Biochemist: How does the starting nanobody sit on its target, a SocA family protein from Negativicutes?

The target sequence is MKARDVALFFLLKDTDNTVFTQNLVNKNDRTFYDGNARLNKFLHLAQNIYLAKYGELLYDDDLLAYDNGGVVQEVQKGYGFLLHNKQKLSSSICITEQAKSFLNVFYDVFKNASLDELIQLSHEDESWVDKHKYGTDLKLIKMDTAKYAEQYKKQYSDILQVMDGLGA

The starting binder is QVQLVESGGGLVQAGGSLRLSCAASGFTFRDTTFGWYRQAPGKQRELVAAILFFGVGAYADFVEGRFTISRGNAKNTVYLQMNSLSVEDTAVYYCATKNRYSLGRRSDYWGQGTQVTVSS

Folding the sequences together gives this model.
């Protein structure tokens, strides 16, 4: 699957635009949309937890090791376009039934998390820790997420148990 | 020894509110995910809400907007604030732990439950 389609799925779940906003925030001397950062942290964590649950990646796109956690470049650069056109693009989304079930529950678990909580969780990802160097976002350093599947099974076991109880 | 003790249940009229408490002892409270579950007569036990070890609350679809889960780390207590109650919320409510590191093992602990009864 494409990360763009997963991102659109999340944006469409947010029917009142309260989770993915265009409010500006400043972190580590960078100003950016809060919703863009949140969306990329959802992509980062969803990939890891999906890999822990099913033993396969949710999407094919690379996660890049940015100062504030993993980023999918196409989604980060395209945030405003995706947000404003999500309804028009809804018929183009290609997501499996297994992924839809997972993503529905993932959204319900994480929609109320603060940006700081999401960043902290992304920083606890060893695939990010192994690759990240502060101040090198523009070097587009790729995370090796698939290598950490067994670690994620242990790291996210309580989250997986909660998700199972909510309908997964 | 791990213990979970629920309290705060009772009889309430529809539209009313209750606050459930789950006092926990015998383990490291801060590193533990908690869940509130309920079981109505003749139904399977279902998750109502959970509070993850990093403090984020998660809720079943039927709950959204009416209930709030929280934790008081200083008191080793998990709370469920239940507002706008309806007769469909009548059940025994259980507090349970979810072990952060028990992938493939069952190490959950359960309280004895507290009855919530909503009259019309």
């Amino acid at each position: 699957m494409k990360a763009r389609d997963v991102a659109l799925f999340f944006l469409l779940k947010d029917t009142d635009n309260t989770v993915f906003t265009q409010n500006l925030v400043n972190k580590n001397d960078r100003t950016f949309y809060d919703g863009n950062a949140r969306l990329n942290k959802f992509l980062h964590l969803a990939q890891n937890i999906y890999l822990a649950k099913y033993g396969e990646l949710l999407y094919d796109d690379d996660l890049l090791a940015y100062d504030n956690g993993g980023v999918v470049q196409e989604v980060q650069k395209g945030y405003g376009f995706l947000l404003h056109n999500k309804q028009k693009l809804s018929s183009s989304i290609c997501i499996t039934e297994q992924a839809k079930s997972f993503l529905n529950v993932f959204y319900d678990v994480f929609k109320n998390a603060s940006l700081d909580e999401l960043i902290q969780l992304s920083h606890e990802d060893e695939s990010w820790v192994d690759k990240h160097k502060y101040g090198t976002d523009l070097k587009l350093i790729k995370m090796d997420t698939a290598k950490y599947a067994e670690q994620y099974k242990k790291q996210y076991s309580d989250i997986l148990q909660v998700m199972d109880g909510l309908g997964a | 020894q791990v213990q979970l003790v629920e309290s705060g249940g009772g009889l309430v009229q529809a539209g009313g509110s209750l606050r459930l408490s789950c006092a926990a002892s015998g383990f490291t409270f801060r590193d533990t995910t908690f869940g509130w579950y309920r079981q109505a007569p003749g139904k399977q036990r279902e998750l109502v809400a959970a509070i993850l070890f990093f403090g984020v609350g998660a809720y079943a679809d039927f709950v959204e907007g009416r209930f709030t889960i929280s934790r008081g780390n200083a008191k080793n207590t998990v709370y469920l604030q239940m507002n706008s109650l309806s007769v469909e919320d009548t059940a025994v409510y259980y507090c349970a732990t979810k072990n952060r590191y028990s992938l493939g093992r069952r190490s959950d602990y359960w309280g004895q439950g507290t009855q919530v009864t909503v009259s019309s």

Structural biologist: Numbering sequentially along each chain, without an antibody scheme, the binder's CDR2 loop makes most of the contact. Its Leu52 rests against target Ile159 and Val162, Phe54 against target Phe110, and Ala58 against target Val162, all hydrophobic residues on helices. In CDR1, Thr33 touches and hydrogen-bonds to target Asp158. Every structure and binding effect we discuss is a computed prediction, not an experimental measurement.

Biochemist: Call the best design so far the reference. How would the binder fare with leucine 52 to isoleucine, tyrosine 59 to arginine, asparagine 99 to tyrosine and leucine 103 to phenylalanine?

Structural biologist: Likely far worse than the reference. The variant has no reliable pose. In CDR2, Leu52 normally meets target Ile159 and Val162 and Tyr59 grazes target Leu166, while the two CDR3 positions make no lasting contact. Disturbed CDR2 packing is plausible, but no single mutation can be blamed.

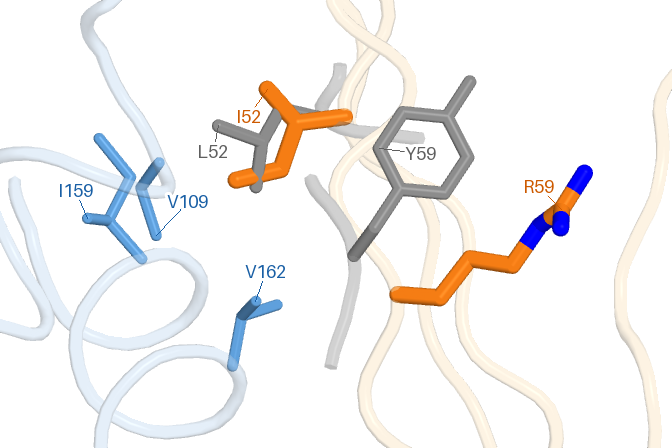
Leucine 52 to isoleucine and tyrosine 59 to arginine, with old side chains gray, new ones orange, and target Val109, Ile159 and Val162 blue. Here and below, any dashes link polar atoms that lie close in one sampled model; only those that persist from model to model count as bonds in the text.

Biochemist: Better, worse or a tie: valine 56 to phenylalanine, lysine 98 to arginine, asparagine 99 to aspartate and leucine 103 to tryptophan?

Structural biologist: A predicted tie, so the reference stays. In CDR2, Val56 only brushes target Val109, whereas Phe56 covers it along with Phe110, Asn112, Ala113 and Glu117. In CDR3, Arg98 hydrogen-bonds to target Gln161 and Trp103 reaches target Lys154. However, binder Thr33 and Leu52 lose their packing against target Asp158 and Ile159, which may cancel the gains.

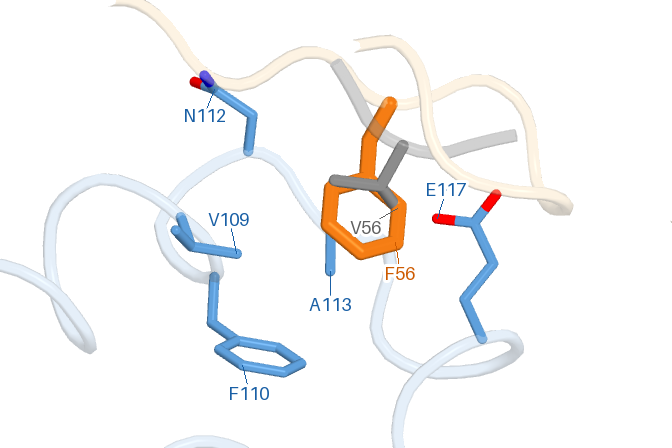
Valine 56 to phenylalanine, with target Val109, Phe110, Asn112, Ala113 and Glu117.

Biochemist: Does valine 56 to isoleucine alone make a better binder?

Structural biologist: No, it is predicted to be about the same, and valine stays. The longer side chain trades a glancing touch on target Val109 for packing against Asn112, Ala113 and Glu117, without evident benefit here.

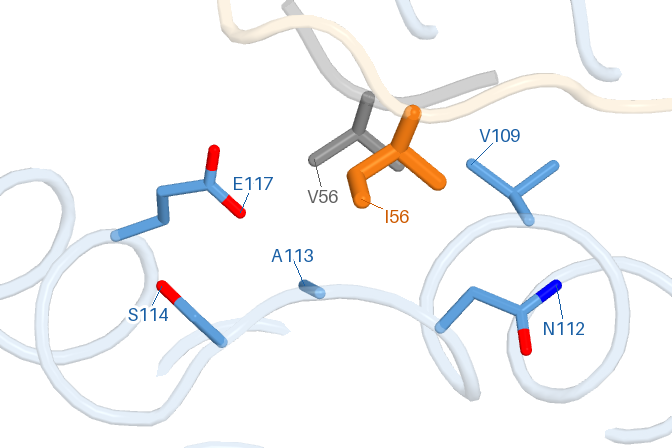
Valine 56 to isoleucine, with target Val109, Asn112, Ala113 and Glu117.

Biochemist: What happens to binding strength with alanine 50 to methionine, phenylalanine 54 to lysine, arginine 100 to histidine and aspartate 108 to arginine?

Structural biologist: It is expected to decrease, and the binder's placement becomes uncertain. Lys54 puts a charge where a ring lay against target Phe110, and Met50 adds bulk to CDR2 beside target Val162. Either could hurt, though their effects cannot be separated from the two CDR3 mutations.

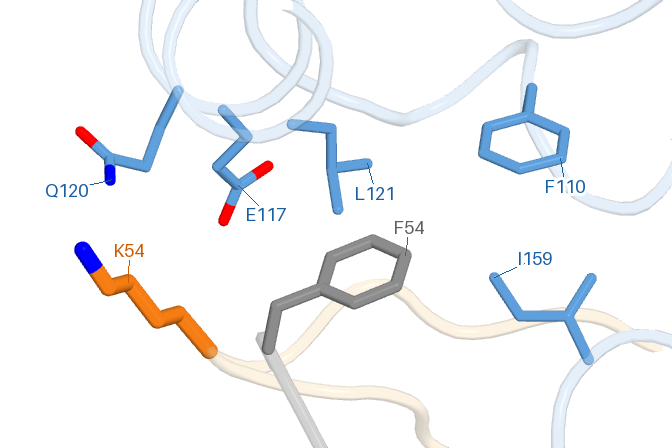
Phenylalanine 54 to lysine, overlaid on the earlier pose, with target Phe110, Glu117, Gln120, Leu121 and Ile159.

Biochemist: Were the binder to carry arginine 100 to lysine, how would it compare?

Structural biologist: Likely on par with the reference, which stands. Arg100 in CDR3 skims target Glu124 and Asp158; lysine keeps the charge but finds no consistent partner. The pose shifts and binder Lys98 settles against target Gln161, perhaps compensating.

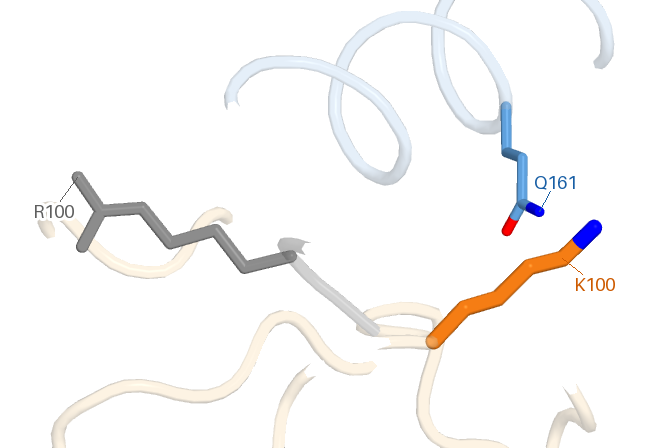
Arginine 100 to lysine, with target Gln161 and the old binder overlaid on the new pose.

Biochemist: How would you tag alanine 58 to phenylalanine: better, worse or tie?

Structural biologist: Worse, by a large predicted margin. The methyl group of Ala58 sits against target Val162, and with a ring there, no dependable pose emerges. The space is probably too tight.

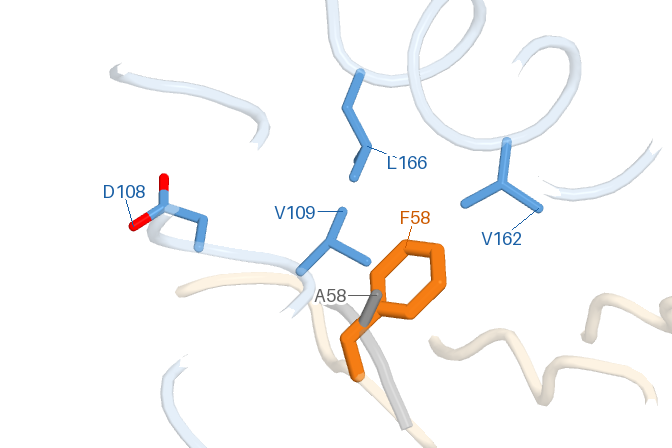
Alanine 58 to phenylalanine, with target Asp108, Val109, Val162 and Leu166.

Biochemist: Does alanine 58 to tyrosine improve the binder?

Structural biologist: No, it is modelled as far worse. The contact with target Val162 again gives way to an uncertain pose. A hydroxyl offers hydrogen bonding, but would do nothing to relieve crowding.

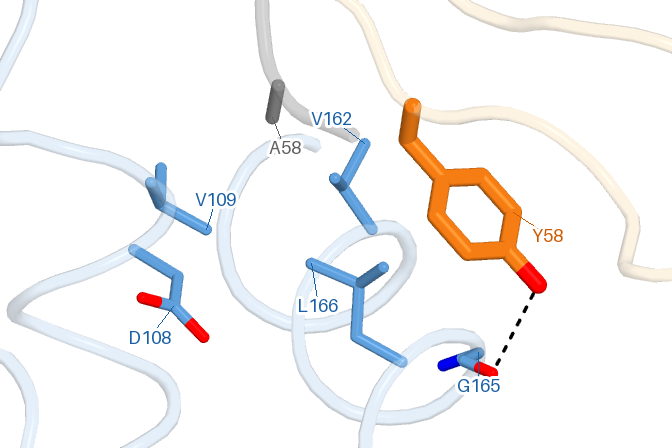
Alanine 58 to tyrosine, with target Asp108, Val109, Val162, Gly165 and Leu166.

Biochemist: What is the impact of alanine 58 to histidine?

Structural biologist: Predicted binding strength falls sharply. Even this smaller, more polar ring leaves the binder without a convincing placement. All three rings fare alike, suggesting that size is the problem beside target Val162. Alanine stays.

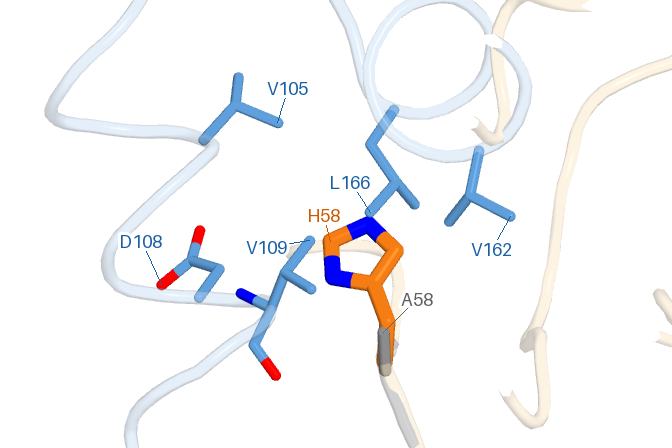
Alanine 58 to histidine, overlaid on the earlier pose, with target Asp108, Val109, Val162 and Leu166.

Biochemist: How would the binder fare with arginine 106 to glycine?

Structural biologist: Likely better, and this becomes the reference. Neither residue at this CDR3 position holds on to the target, so the effect looks indirect. Binder Lys98 now rests against target Ser157, binder Ser102 forms a backbone hydrogen bond with that serine, and binder Leu103 meets target Lys154. Glycine's flexibility may let the loop lie closer.

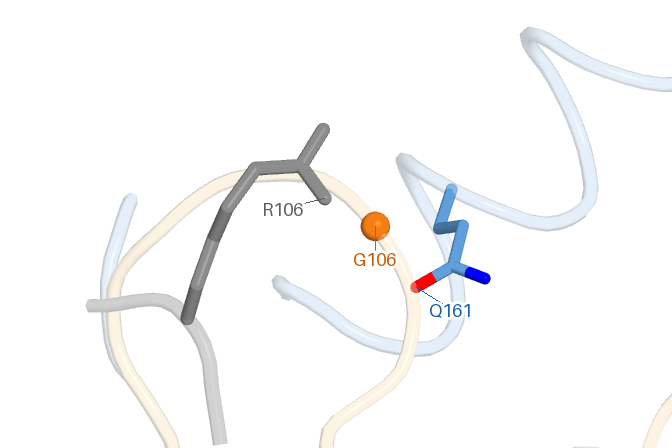
Arginine 106 to glycine, with target Gln161 and the old binder overlaid on the new pose.

Biochemist: Is alanine 50 to valine better, worse or a tie?

Structural biologist: Worse, the prediction says. Both residues touch target Val162, but the pose moves. Binder Leu52, Phe53 and Phe54 gain contacts with target Asp158, Glu117 and Val109, respectively, while framework Leu47 leaves target Gly165 and Leu166, and Phe54 leaves target Leu121. The added bulk seems to push the binder into a poorer fit.

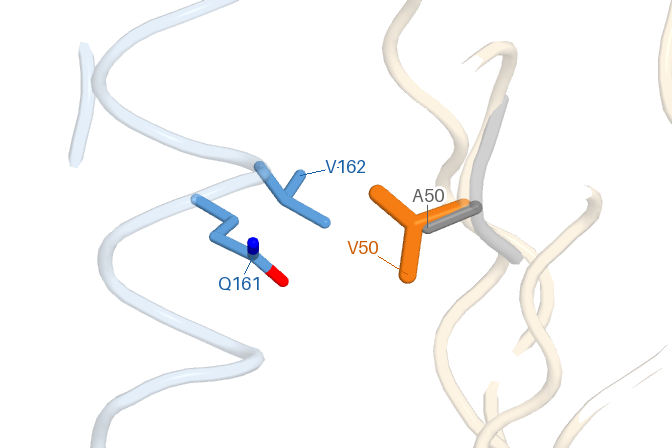
Alanine 50 to valine, with target Gln161 and Val162 and the old binder overlaid on the new pose.

Biochemist: Does leucine 52 to valine make a better binder?

Structural biologist: No, a far worse one is predicted. Leu52 leans on target Val162 in the reference, and the variant has no trustworthy pose. Valine is shorter and, like the isoleucine tried earlier, branches next to the backbone, so leucine's shape may matter as well as its hydrophobicity.

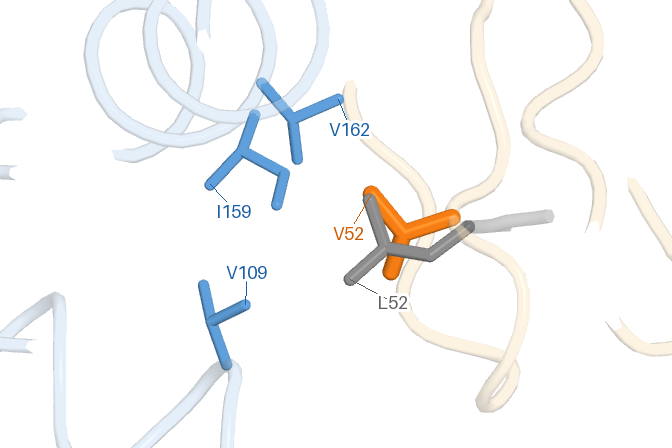
Leucine 52 to valine, with target Val109, Ile159 and Val162.

Biochemist: How does binding respond to alanine 50 to arginine, tyrosine 59 to methionine, arginine 100 to tyrosine and leucine 103 to glutamate?

Structural biologist: Computed strength drops steeply, with no clear placement. The variant removes the salt bridge that binder Arg100 now makes with target Glu124, replaces the leucine lying against target Lys154, and puts a long, charged residue beside target Val162. Any of these could contribute.

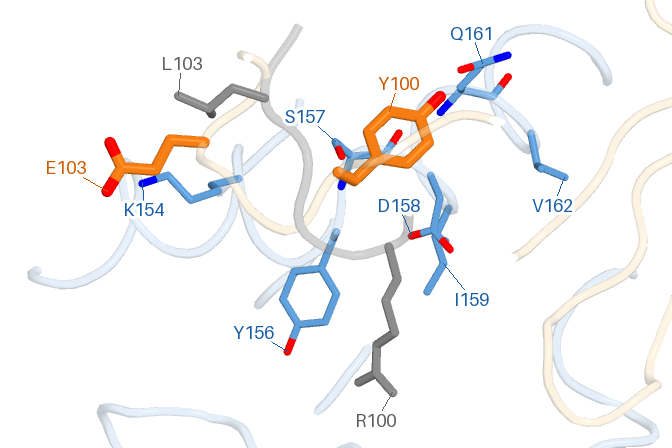
Arginine 100 to tyrosine and leucine 103 to glutamate, overlaid on the earlier pose, with target Lys154, Ser157, Asp158 and Gln161.

Biochemist: Were the binder to carry phenylalanine 54 to valine, how would it do?

Structural biologist: Likely far better, making it the new reference. Phe54 touches target Phe110, Glu117 and Leu121; valine keeps the last two and adds Gln120. Binder Leu52 moves from target Val162 to Phe110, Phe53 reaches target Glu124, and Arg100 meets target Asp158, although binder Lys98 and Ser102 let go of target Ser157. The compact side chain may allow its neighbours to seat better.

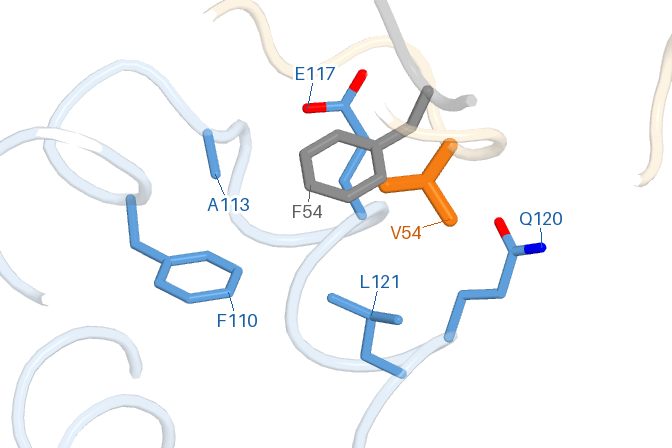
Phenylalanine 54 to valine, with target Phe110, Ala113, Glu117, Gln120 and Leu121.

Biochemist: Better, worse or tie for valine 54 to histidine?

Structural biologist: Far worse in the prediction. Histidine gives up valine's packing and merely grazes target Glu117. Binder Leu52 returns from target Phe110 to Val162, while binder Phe53 and Val56 lose target Glu124 and Ala113. This site apparently prefers a small nonpolar group to either ring.

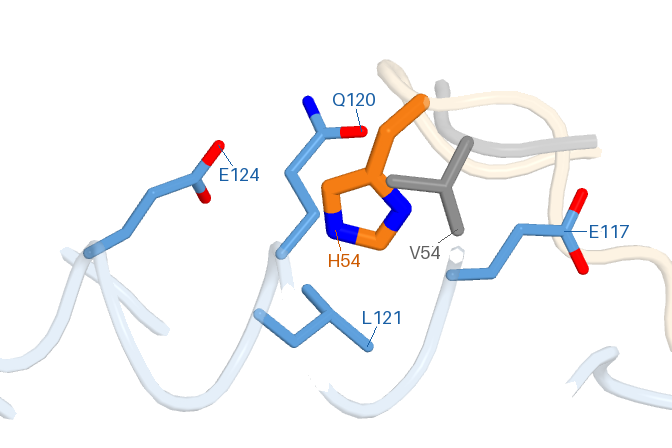
Valine 54 to histidine, with target Glu117, Gln120, Leu121 and Glu124.

Biochemist: Do alanine 50 to isoleucine, glycine 57 to alanine, tyrosine 59 to proline and tyrosine 101 to phenylalanine improve the binder?

Structural biologist: No, it is expected to be far worse, and its pose is unresolved. Ala50 sits against target Val162, whereas the other three original residues touch the target only lightly. Crowding at position 50 would fit every enlargement tried there, but proline could also distort the CDR2 backbone.

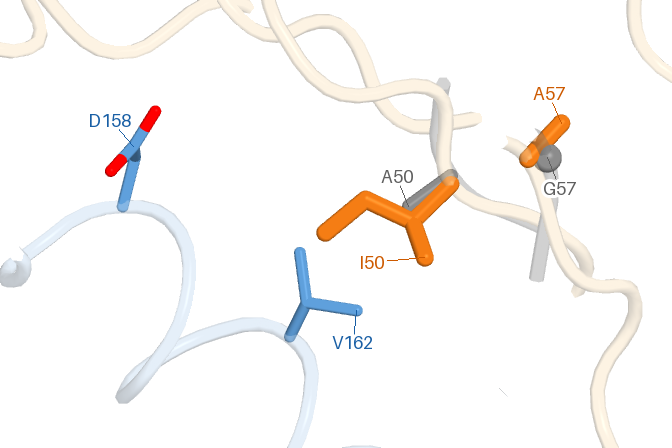
Alanine 50 to isoleucine and glycine 57 to alanine, overlaid on the earlier pose, with target Asp158 and Val162.

Biochemist: What does valine 56 to isoleucine do in the current reference?

Structural biologist: Predicted binding strength increases, and the mutation is kept. Valine rests on target Ala113, and isoleucine extends that packing to Phe110 and Glu117. The same mutation tied earlier, so its value seems to depend on the fit created by binder Val54, Gly106 or both.

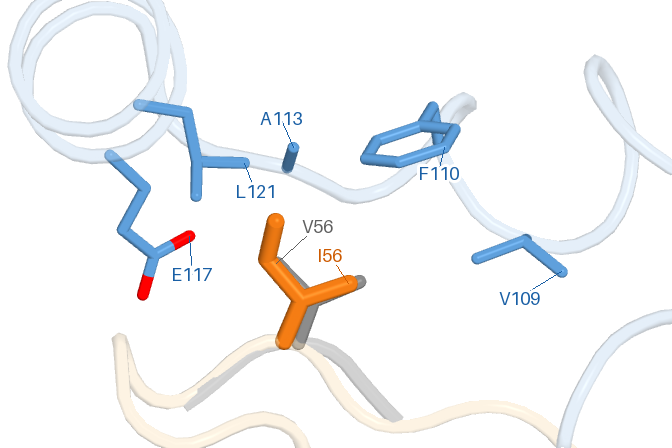
Valine 56 to isoleucine, with target Val109, Phe110, Ala113, Glu117 and Leu121.

Biochemist: How would the binder fare with phenylalanine 53 to tyrosine, asparagine 99 to tyrosine, arginine 105 to proline and serine 107 to proline?

Structural biologist: Likely better than the reference, so all four are kept. In CDR2, Tyr53 preserves the ring's contacts with target Leu121 and Glu124 and adds a hydrogen bond to that glutamate. In CDR3, Pro107 gains contact with target Gln161, which also hydrogen-bonds to framework Tyr37. Position 105 still has no regular partner, though prolines may stiffen the loop.

There are costs: Tyr99 loses asparagine's backbone hydrogen bond to target Ser157, and binder Leu52 and Arg100 lose packing against target Phe110 and Asp158. The credit belongs to the group.

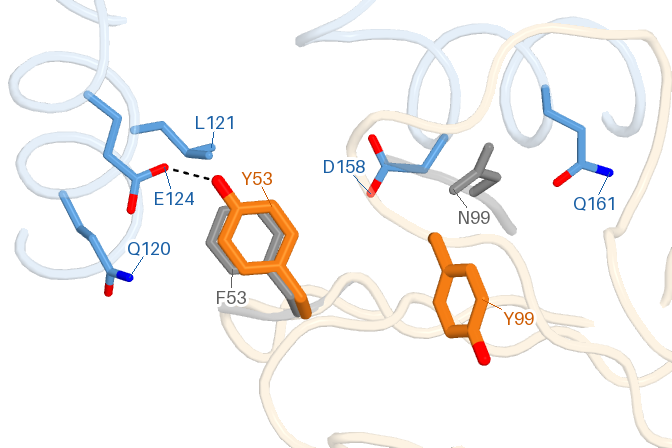
Phenylalanine 53 to tyrosine and asparagine 99 to tyrosine, with target Gln120, Leu121, Glu124, Asp158 and Gln161.

Biochemist: Which design is best overall?

Structural biologist: That last variant, whose sequence is QVQLVESGGGLVQAGGSLRLSCAASGFTFRDTTFGWYRQAPGKQRELVAAILYVGIGAYADFVEGRFTISRGNAKNTVYLQMNSLSVEDTAVYYCATKYRYSLGPGPDYWGQGTQVTVSS

It carries Tyr53, Val54, Ile56, Tyr99, Pro105, Gly106 and Pro107. It is predicted to bind far better than the start, with a confidently modelled interface.

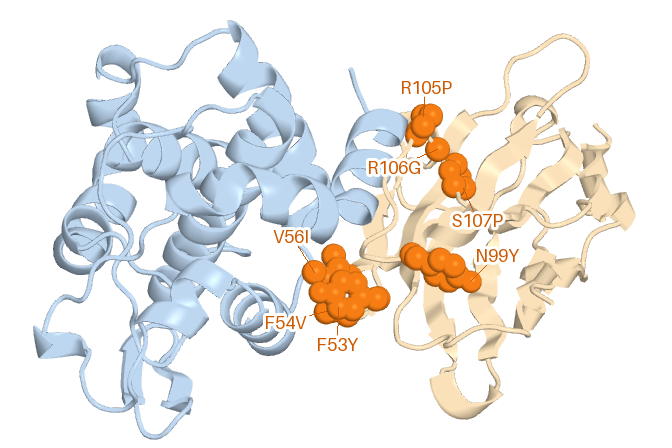
The final complex, with the target pale blue, the binder pale orange, and side chains that differ from the start as orange spheres.

Biochemist: So what does this target want from a binder?

Structural biologist: The predictions favor a closely fitted, mostly hydrophobic CDR2. That means small Ala50 and Ala58 against target Val162 and Val109, Leu52 against target Ile159, compact Val54 against target Glu117, Gln120 and Leu121, and, in that setting, Ile56 across target Phe110, Ala113 and Glu117. Framework Leu47 extends the patch over target Val162, Gly165 and Leu166.

Around it, the favored design offers polar partners: Tyr53 and Arg100 for target Glu124, Thr33 for target Asp158, Tyr37 for target Gln161, and Ser102 for target Ser157. Its CDR3, apparently helped by Gly106, lays Tyr101 and Leu103 against target Lys154.

The predictions argue against enlarging binder position 50, putting rings at 58, shortening Leu52, or placing bulky or charged residues at 54. Here they reward side chains that fit the available space, and extra contacts alone do not ensure a gain.